The target is a bacterial DUF1569 domain-containing protein.

Target sequence: MKNLYNEVDKNEILHRLENLKVDAERQWGKMNIVQMLAHLNASIETPLGKNFPKRMFIGRIIGKLMKKKFLNDQPMAKNAPTDKMYVVTNISIDDFDREKQKTKELITLFYTNGKEKCSTHPHSFFGKLSPDEWGILQWKHFDHHLRQFGV

Starting minibinder: DDDIEERLYAALDEAIEVLRRNGFKADEIEEVVDQFRKALDSSDVSEEEILEALYELIEFFGGDDDYQ

Folding the sequences together gives this model.
Amino acid sequence: MKNLYNEVDKNEILHRLENLKVDAERQWGKMNIVQMLAHLNASIETPLGKNFPKRMFIGRIIGKLMKKKFLNDQPMAKNAPTDKMYVVTNISIDDFDREKQKTKELITLFYTNGKEKCSTHPHSFFGKLSPDEWGILQWKHFDHHLRQFGV
Amino acid sequence: DDDIEERLYAALDEAIEVLRRNGFKADEIEEVVDQFRKALDSSDVSEEEILEALYELIEFFGGDDDYQ
């Protein structure tokens, strides 16, 4: 499985991100490109210890079970659910370059911090994740949204 | 309480259908249903909380999610 803690896998994401243009065509969903970048940034900030989302109640009942379904080598489904806490709607297209740069910095920080500095704060839906599980999930999440915009 | 029980059965039926539409296999859906049954039998979780969780599941996996 690809993992954002792996140098080759991280560099693949950074390379694809570098190719992202503000006018990239959205393939599915309704987020514009800057909202998508802000969404990715909010998501990776949880394992970085920069935000602390509340646990979803449904996650307490089925989150561990659903983790098994999502931790595989298949691309994330186009209808993959998202926590509304990670949705950013109040952001301008004029912020594209700034958000893209922030994304690059957060990915690099995630990698250089390594698994030892990974936050222990639980995922809002899945609950507790190991650092390795965070690395798998984050790589899949970036892959999903990069493909959403054709990269 | 008849109202809450009726709503629980209806929400569970809808949750099963939503999971099916999202590509969950029959055995995976059975595992999800078992978790809800265990929660229902537990004194740790109220019927109202279970109903809320079912509505969260339906919203999370179903319908037009604007942010997928």

All structures and binding outcomes here are computed predictions, not measurements.

## Variant 1

Problem: The incumbent, or best design so far, is the starting binder. If we substitute L to N at position 57 and F to I at position 61, should we expect it to improve?

Solution: No, expect a decline. In binder helix 3, L57 rests against target I58, and F61 against target P81. The variant has no reliable pose, so its contacts are unknown. A polar asparagine and a smaller isoleucine may both fit these nonpolar spots poorly.

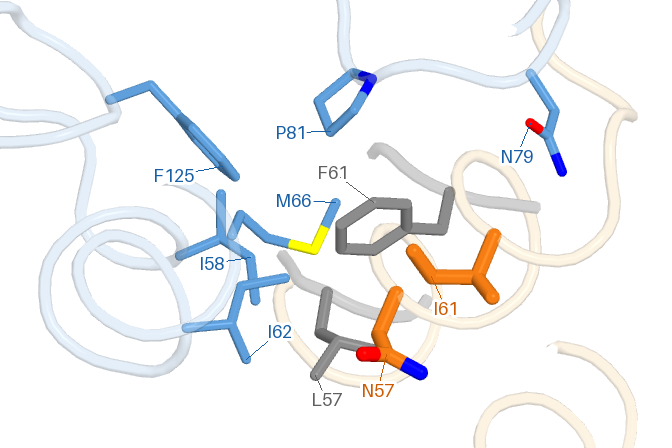
F to I at position 61 and L to N at position 57 are shown near target I58 and P81, with old side chains gray, new ones orange and target residues blue. Here and below, any dashes link polar atoms that lie close in one sampled model; the text goes by what most predictions agree on, which may be fewer bonds.

## Variant 2

Problem: Should A to S at position 53, E to P at position 59 and Y to W at position 67 be considered a gain-of-binding variant?

Solution: No, it is predicted to lose binding. In the incumbent, A53 touches target F57 and I58, E59 forms a salt bridge with target K84, and Y67 lies against target M31, T82 and V87. The variant cannot be placed confidently. Proline is a suspect, since it removes a charge and can disrupt helix 3, but no substitution is tested alone.

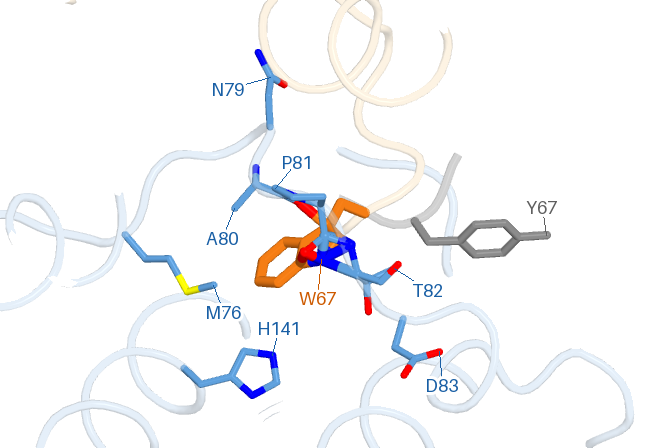
Y to W at position 67 is shown with target N79, P81 and T82.

## Variant 3

Problem: Characterise the binding outcome of F to Y at position 36 with F to V at position 60.

Solution: Impaired binding is predicted. Binder F60 spans target M56, P81, T82 and F125, whereas valine reaches only P81. In helix 2, Y36 keeps target I61 but loses I58. The lost nonpolar packing probably outweighs small gains at target N79 and K84.

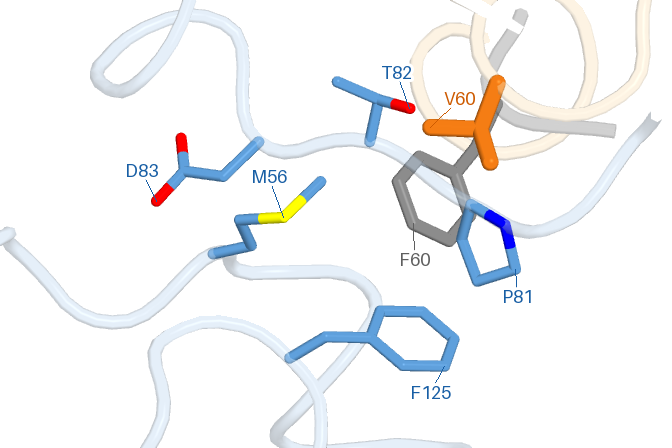
F to V at position 60 is shown with target M56, P81, T82 and F125.

## Variant 4

Problem: If we swap in E to K at both positions 49 and 56, does the binder hold onto the target any differently?

Solution: Yes, it is predicted to lose hold. Both helix 3 glutamates touch target F57, and E56 also hydrogen bonds to the backbone of target F57 and I58. No dependable pose emerges for the variant. Lysine cannot accept hydrogen bonds from backbone NH groups as glutamate can, which may explain the decline.

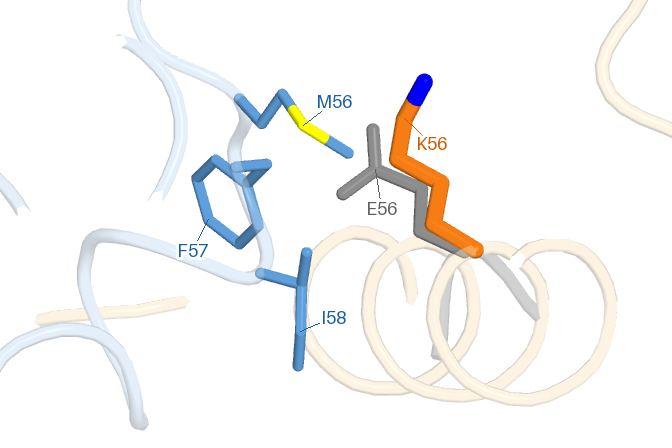
E to K at position 56 is shown with target M56, F57 and I58, the variant laid onto the earlier design's pose.

## Variant 5

Problem: Is the variant with V to T at position 45 and D to E at position 66 worse at binding than the incumbent?

Solution: No, it is predicted to be equivalent, and the incumbent stays. Loop position 45 makes no lasting contact with either side chain. Binder D66 pairs with target K30, while E66 finds no stable partner, suggesting that this salt bridge contributes little here.

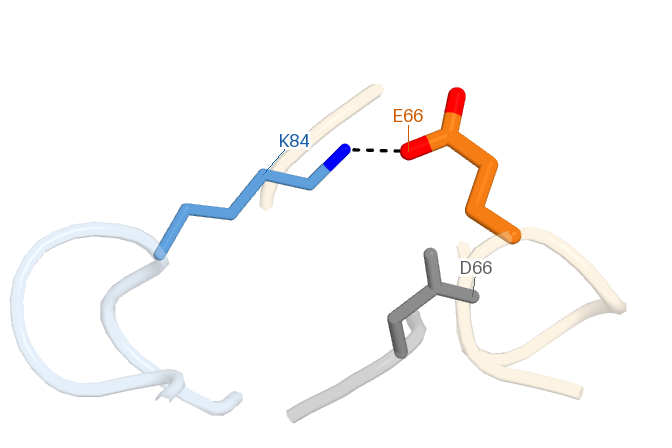
D to E at position 66 is shown with target K84, the old binder laid onto the new pose.

## Variant 6

Problem: If we introduce E to R at position 28 and D to G at position 65, should we expect the binder to improve?

Solution: No, expect a decline. E28, in helix 2, forms a salt bridge with target K69, which the like-charged arginine only grazes. Position 65 has no consistent contact before or after. Charge reversal is a plausible cause, though glycine could also loosen the binder's tail.

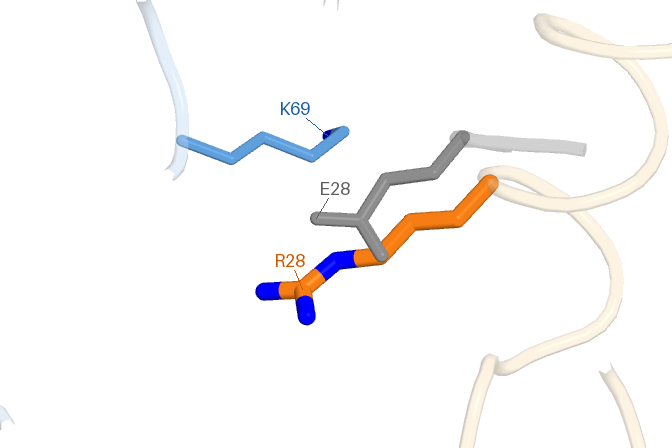
E to R at position 28 is shown with target K69.

## Variant 7

Problem: Should V to Y at position 45 with L to W at position 57 be considered a gain-of-binding variant?

Solution: No, it is predicted to lose binding. Binder Y45 newly reaches target F57, and W57 adds target I62 to leucine's contact with I58. These extra contacts do not explain the decline, though the bulky rings may crowd the interface or the binder's core.

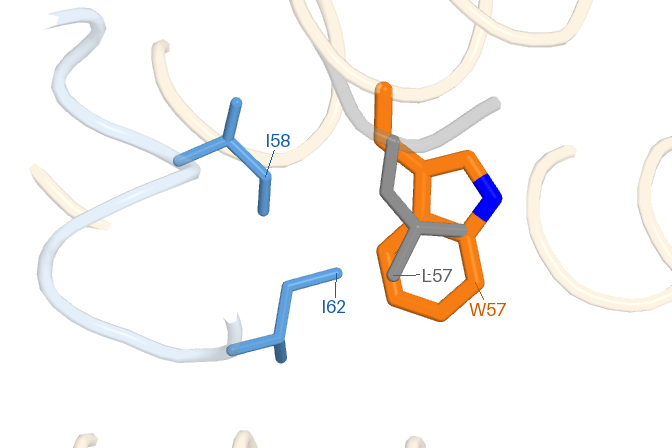
L to W at position 57 is shown with target I58 and I62.

## Variant 8

Problem: Characterise the binding outcome of F to Y at position 61, D to N at position 65 and Q to S at position 68.

Solution: Improved binding is predicted, and this becomes the incumbent. Binder Y61 keeps a ring against target P81, and position 65 still lacks a steady partner. Like the glutamine before it, terminal S68 touches target N79 and bonds through its backbone to target Q148. It adds a backbone hydrogen bond to target W28 and bonds to the backbone of target K78 and A80.

A small hydroxyl side chain may let the tail settle closer, although the three substitutions share the credit. The gain comes despite losing binder E28's salt bridge to target K69.

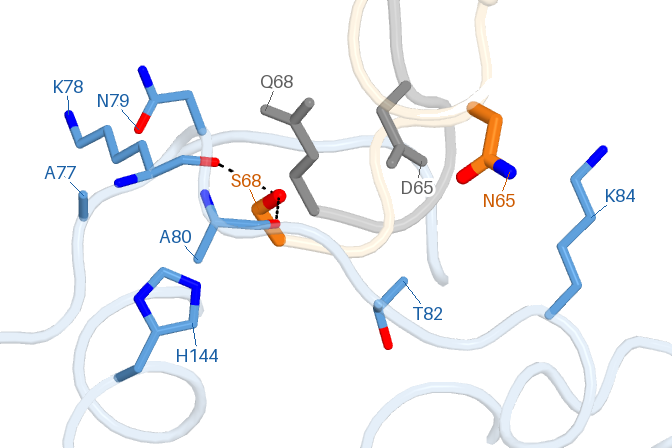
Q to S at position 68 and D to N at position 65 are shown with target K78, N79 and A80.

## Variant 9

Problem: If we swap in D to E at position 66 and Y to W at position 67, does the binder hold on any differently?

Solution: Yes, it is predicted to hold on better, and both substitutions carry forward. Binder D66 only brushes target G29 and K30, whereas E66 lies along K30, forming a salt bridge and a backbone-to-backbone hydrogen bond. W67 keeps target M31 and V87, reaches T89 and bonds through its backbone to T82.

The longer acid and broader ring seem to seat the tail more fully. Both appeared earlier without a gain, so the accompanying residues probably matter.

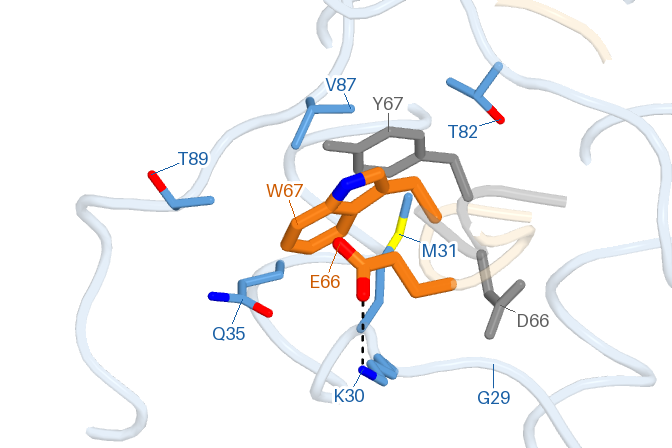
Y to W at position 67 and D to E at position 66 are shown with target K30, M31, T82, V87 and T89.

## Variant 10

Problem: Is the variant with F to Q at position 60 and E to D at position 66 worse at binding than the incumbent?

Solution: Yes, it is predicted to be worse. Binder Q60 keeps target P81 and T82 and bonds to the T82 backbone, but gives up M56 and F125. D66 retains the backbone bond to target K30 without the salt bridge, and W67 loses its bond to target T82. As in variant 3, losing the ring's broad coverage is a likely cost.

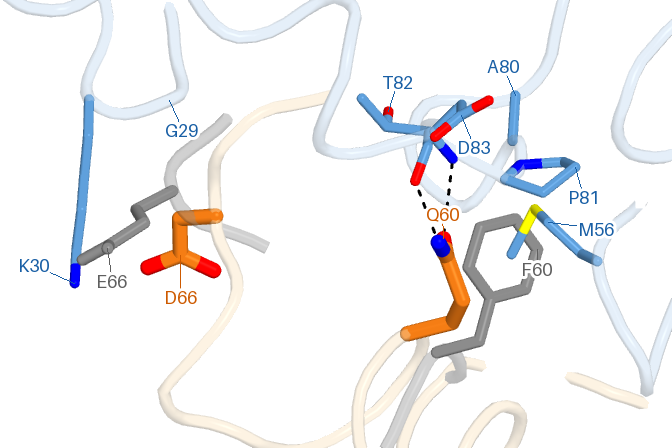
F to Q at position 60 and E to D at position 66 are shown with target K30, M56, P81 and T82.

## Variant 11

Problem: If we introduce Q to L at position 35 and E to P at position 56, should we expect the binder to improve?

Solution: No, expect a large decline. Binder Q35, in helix 2, lies across target I61, I62 and L65, while E56 bonds to the backbone of target F57 and I58. The variant has no trustworthy pose. Leucine looks compatible with its nonpolar neighbours, so suspicion falls on proline, which removes those bonds and may kink helix 3.

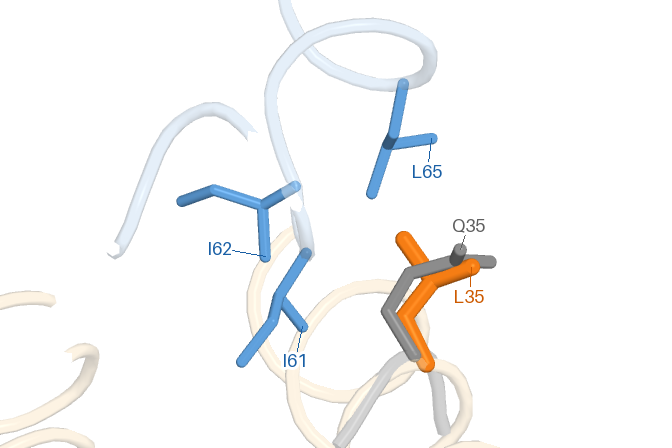
Q to L at position 35 is shown with target I61, I62 and L65, the variant laid onto the earlier design's pose.

## Variant 12

Problem: Should E to V at position 52 with E to D at position 56 be considered a gain-of-binding variant?

Solution: No, it is predicted to lose binding. Valine gives up binder E52's contact with target F57. D56 touches only target I58, losing M56, F57 and both backbone hydrogen bonds. Aspartate keeps the charge but is one carbon shorter, so reach appears to matter. Binder E49 also loses its salt bridge to target R60, while E28 regains target K69.

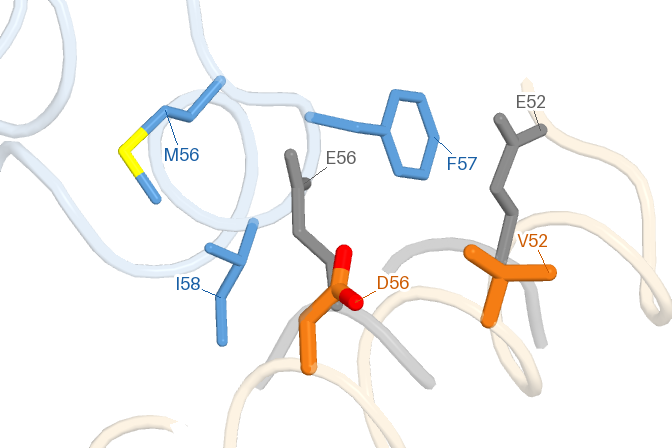
E to D at position 56 and E to V at position 52 are shown with target M56, F57 and I58.

## Variant 13

Problem: Characterise the binding outcome of G to D at position 23 with E to S at position 66.

Solution: Essentially unchanged binding is predicted, so the incumbent stays. Loop position 23 has no steady target contact in either form. Binder S66 loses the salt bridge but touches target G29 and K30 and keeps the backbone bond to K30. The negative charge here therefore seems dispensable.

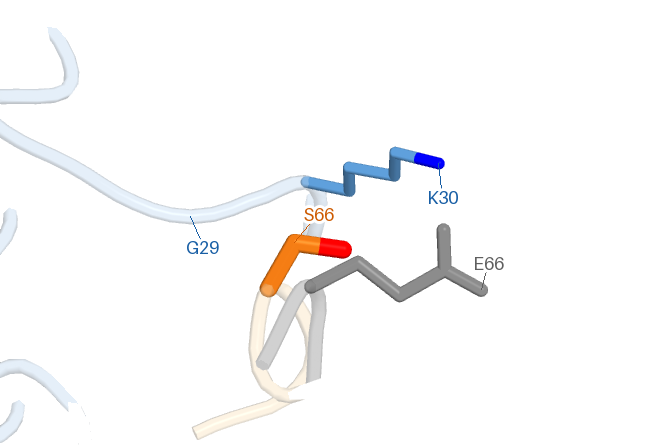
E to S at position 66 is shown with target G29 and K30.

## Variant 14

Problem: If we swap in Q to H at position 35, A to R at position 39 and E to Q at position 49, does the binder hold on any differently?

Solution: Yes, it is predicted to lose much of its hold. Binder H35 and R39 keep the old packing around target I61 and add hydrogen bonds to the target backbone. Q49 trades a salt bridge with target R60 for contact with F57. The contacts hardly explain so large a drop, though removing an acid and adding an arginine near target R60 may be electrostatically unfavourable.

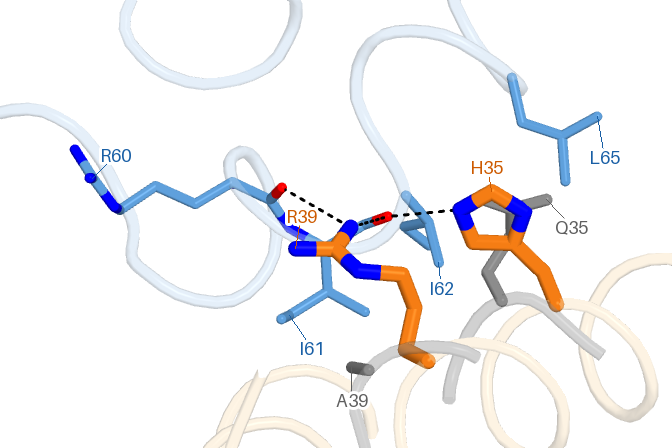
Q to H at position 35 and A to R at position 39 are shown with target R60, I61, I62 and L65.

## Variant 15

Problem: Is the variant with N to T at position 65 and E to K at position 66 worse at binding than the incumbent?

Solution: Yes, it is predicted to be worse. Binder N65 touches target N79 in the current incumbent, and threonine loses that contact. K66 only skims target K30, without the salt bridge or backbone bond. Since serine is tolerated here, repulsion between lysines is likelier to matter than the missing acid.

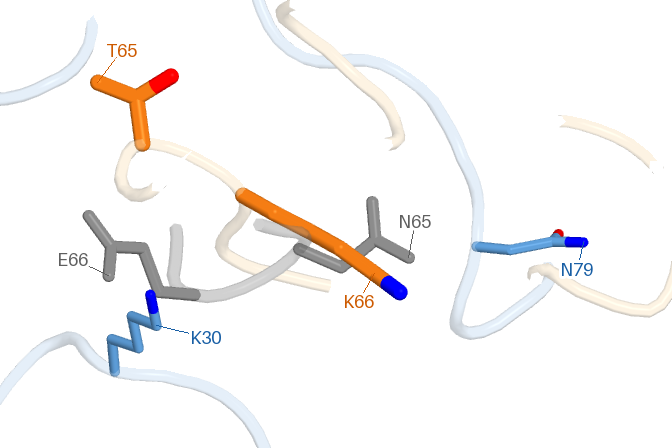
E to K at position 66 and N to T at position 65 are shown with target K30 and N79.

## Variant 16

Problem: If we introduce F to V at position 36, A to G at position 53 and F to I at position 60, should we expect the binder to improve?

Solution: No, expect a large decline. Binder V36 loses target I62 and scarcely reaches I61. G53 keeps only a trace of alanine's packing against target F57, I58 and I61. I60 retains target M56 and P81 but loses T82 and F125. Shrinking three side chains probably leaves gaps, and glycine may also destabilise helix 3.

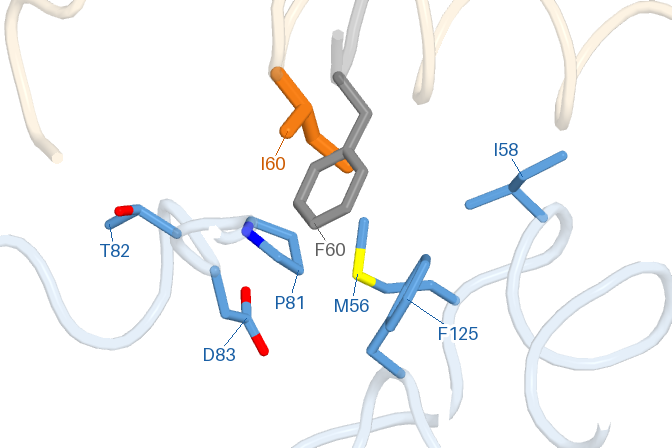
F to I at position 60 is shown with target M56, P81, T82 and F125.

## Variant 17

Problem: Should D to E at position 44 with V to M at position 45 be considered a gain-of-binding variant?

Solution: Yes, it is predicted to gain binding and becomes the incumbent. Neither original loop residue has a steady target contact. Now M45 nestles against target R60 and I61, E44 brushes R60, and binder I50 also meets target I61. Flexible methionine may fit this edge better than the short threonine or rigid tyrosine tried earlier, though its effect is not isolated.

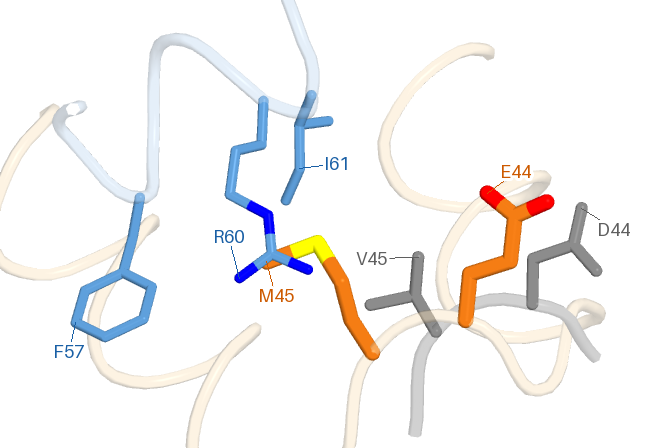
V to M at position 45 and D to E at position 44 are shown with target F57, R60 and I61.

## Variant 18

Problem: Characterise the binding outcome of E to R at positions 52 and 56 with E to K at position 66.

Solution: Greatly impaired binding is predicted. In the incumbent, E52 touches target F57, E56 bonds to the backbone of target F57 and I58, and E66 lies against target K30. The variant cannot be positioned with confidence. Three charge reversals probably suit this lysine- and arginine-bearing surface poorly, and arginine cannot replace glutamate as a hydrogen-bond acceptor.

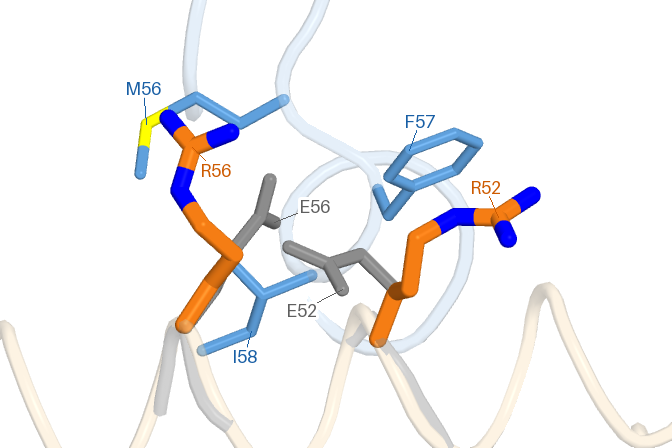
E to R at positions 56 and 52 is shown with target M56, F57 and I58, the variant laid onto the earlier design's pose.

## What the target wants

The best design is variant 17, which also carries the substitutions of variants 8 and 9. It has a confidently modelled interface and is predicted to bind far better than the start.

Final sequence: DDDIEERLYAALDEAIEVLRRNGFKADEIEEVVDQFRKALDSSEMSEEEILEALYELIEFYGGDNEWS

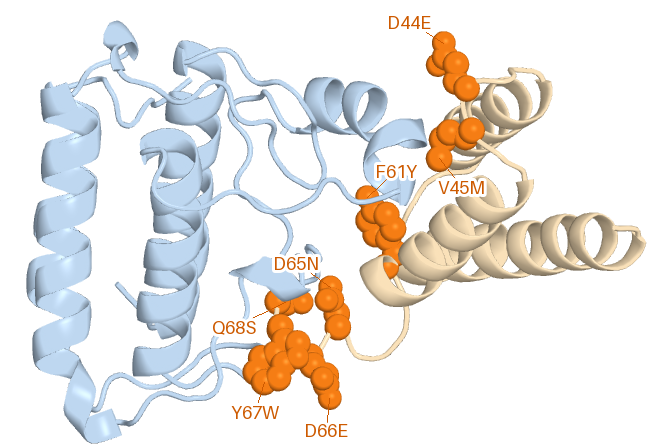
The final complex shows the target in pale blue and the binder in pale orange, with side chains that differ from the start as orange spheres.

The predictions favor nonpolar cover for the target helix bearing F57, I58, I61 and I62, supplied by binder F36, M45, A53 and L57. They favor aromatic rings at binder positions 60 and 61 against target P81, with F60 also reaching target M56, T82 and F125.

Among polar contacts, they favor glutamate at binder position 56, long enough to bond to the backbone of target F57 and I58. Binder E31, E49 and E59 pair with target K69, R60 and K84, respectively. In the binder's tail, they favor glutamate or serine at 66 beside target K30, tryptophan at 67 against target M31, V87 and T89, and a small hydrogen-bonding serine at 68.

Because substitutions were tested in groups, these preferences are inferences. The predictions argue against turning interface acids into lysine or arginine, putting proline or glycine in helix 3, shrinking F60 or E56, and assuming that more contacts mean better binding.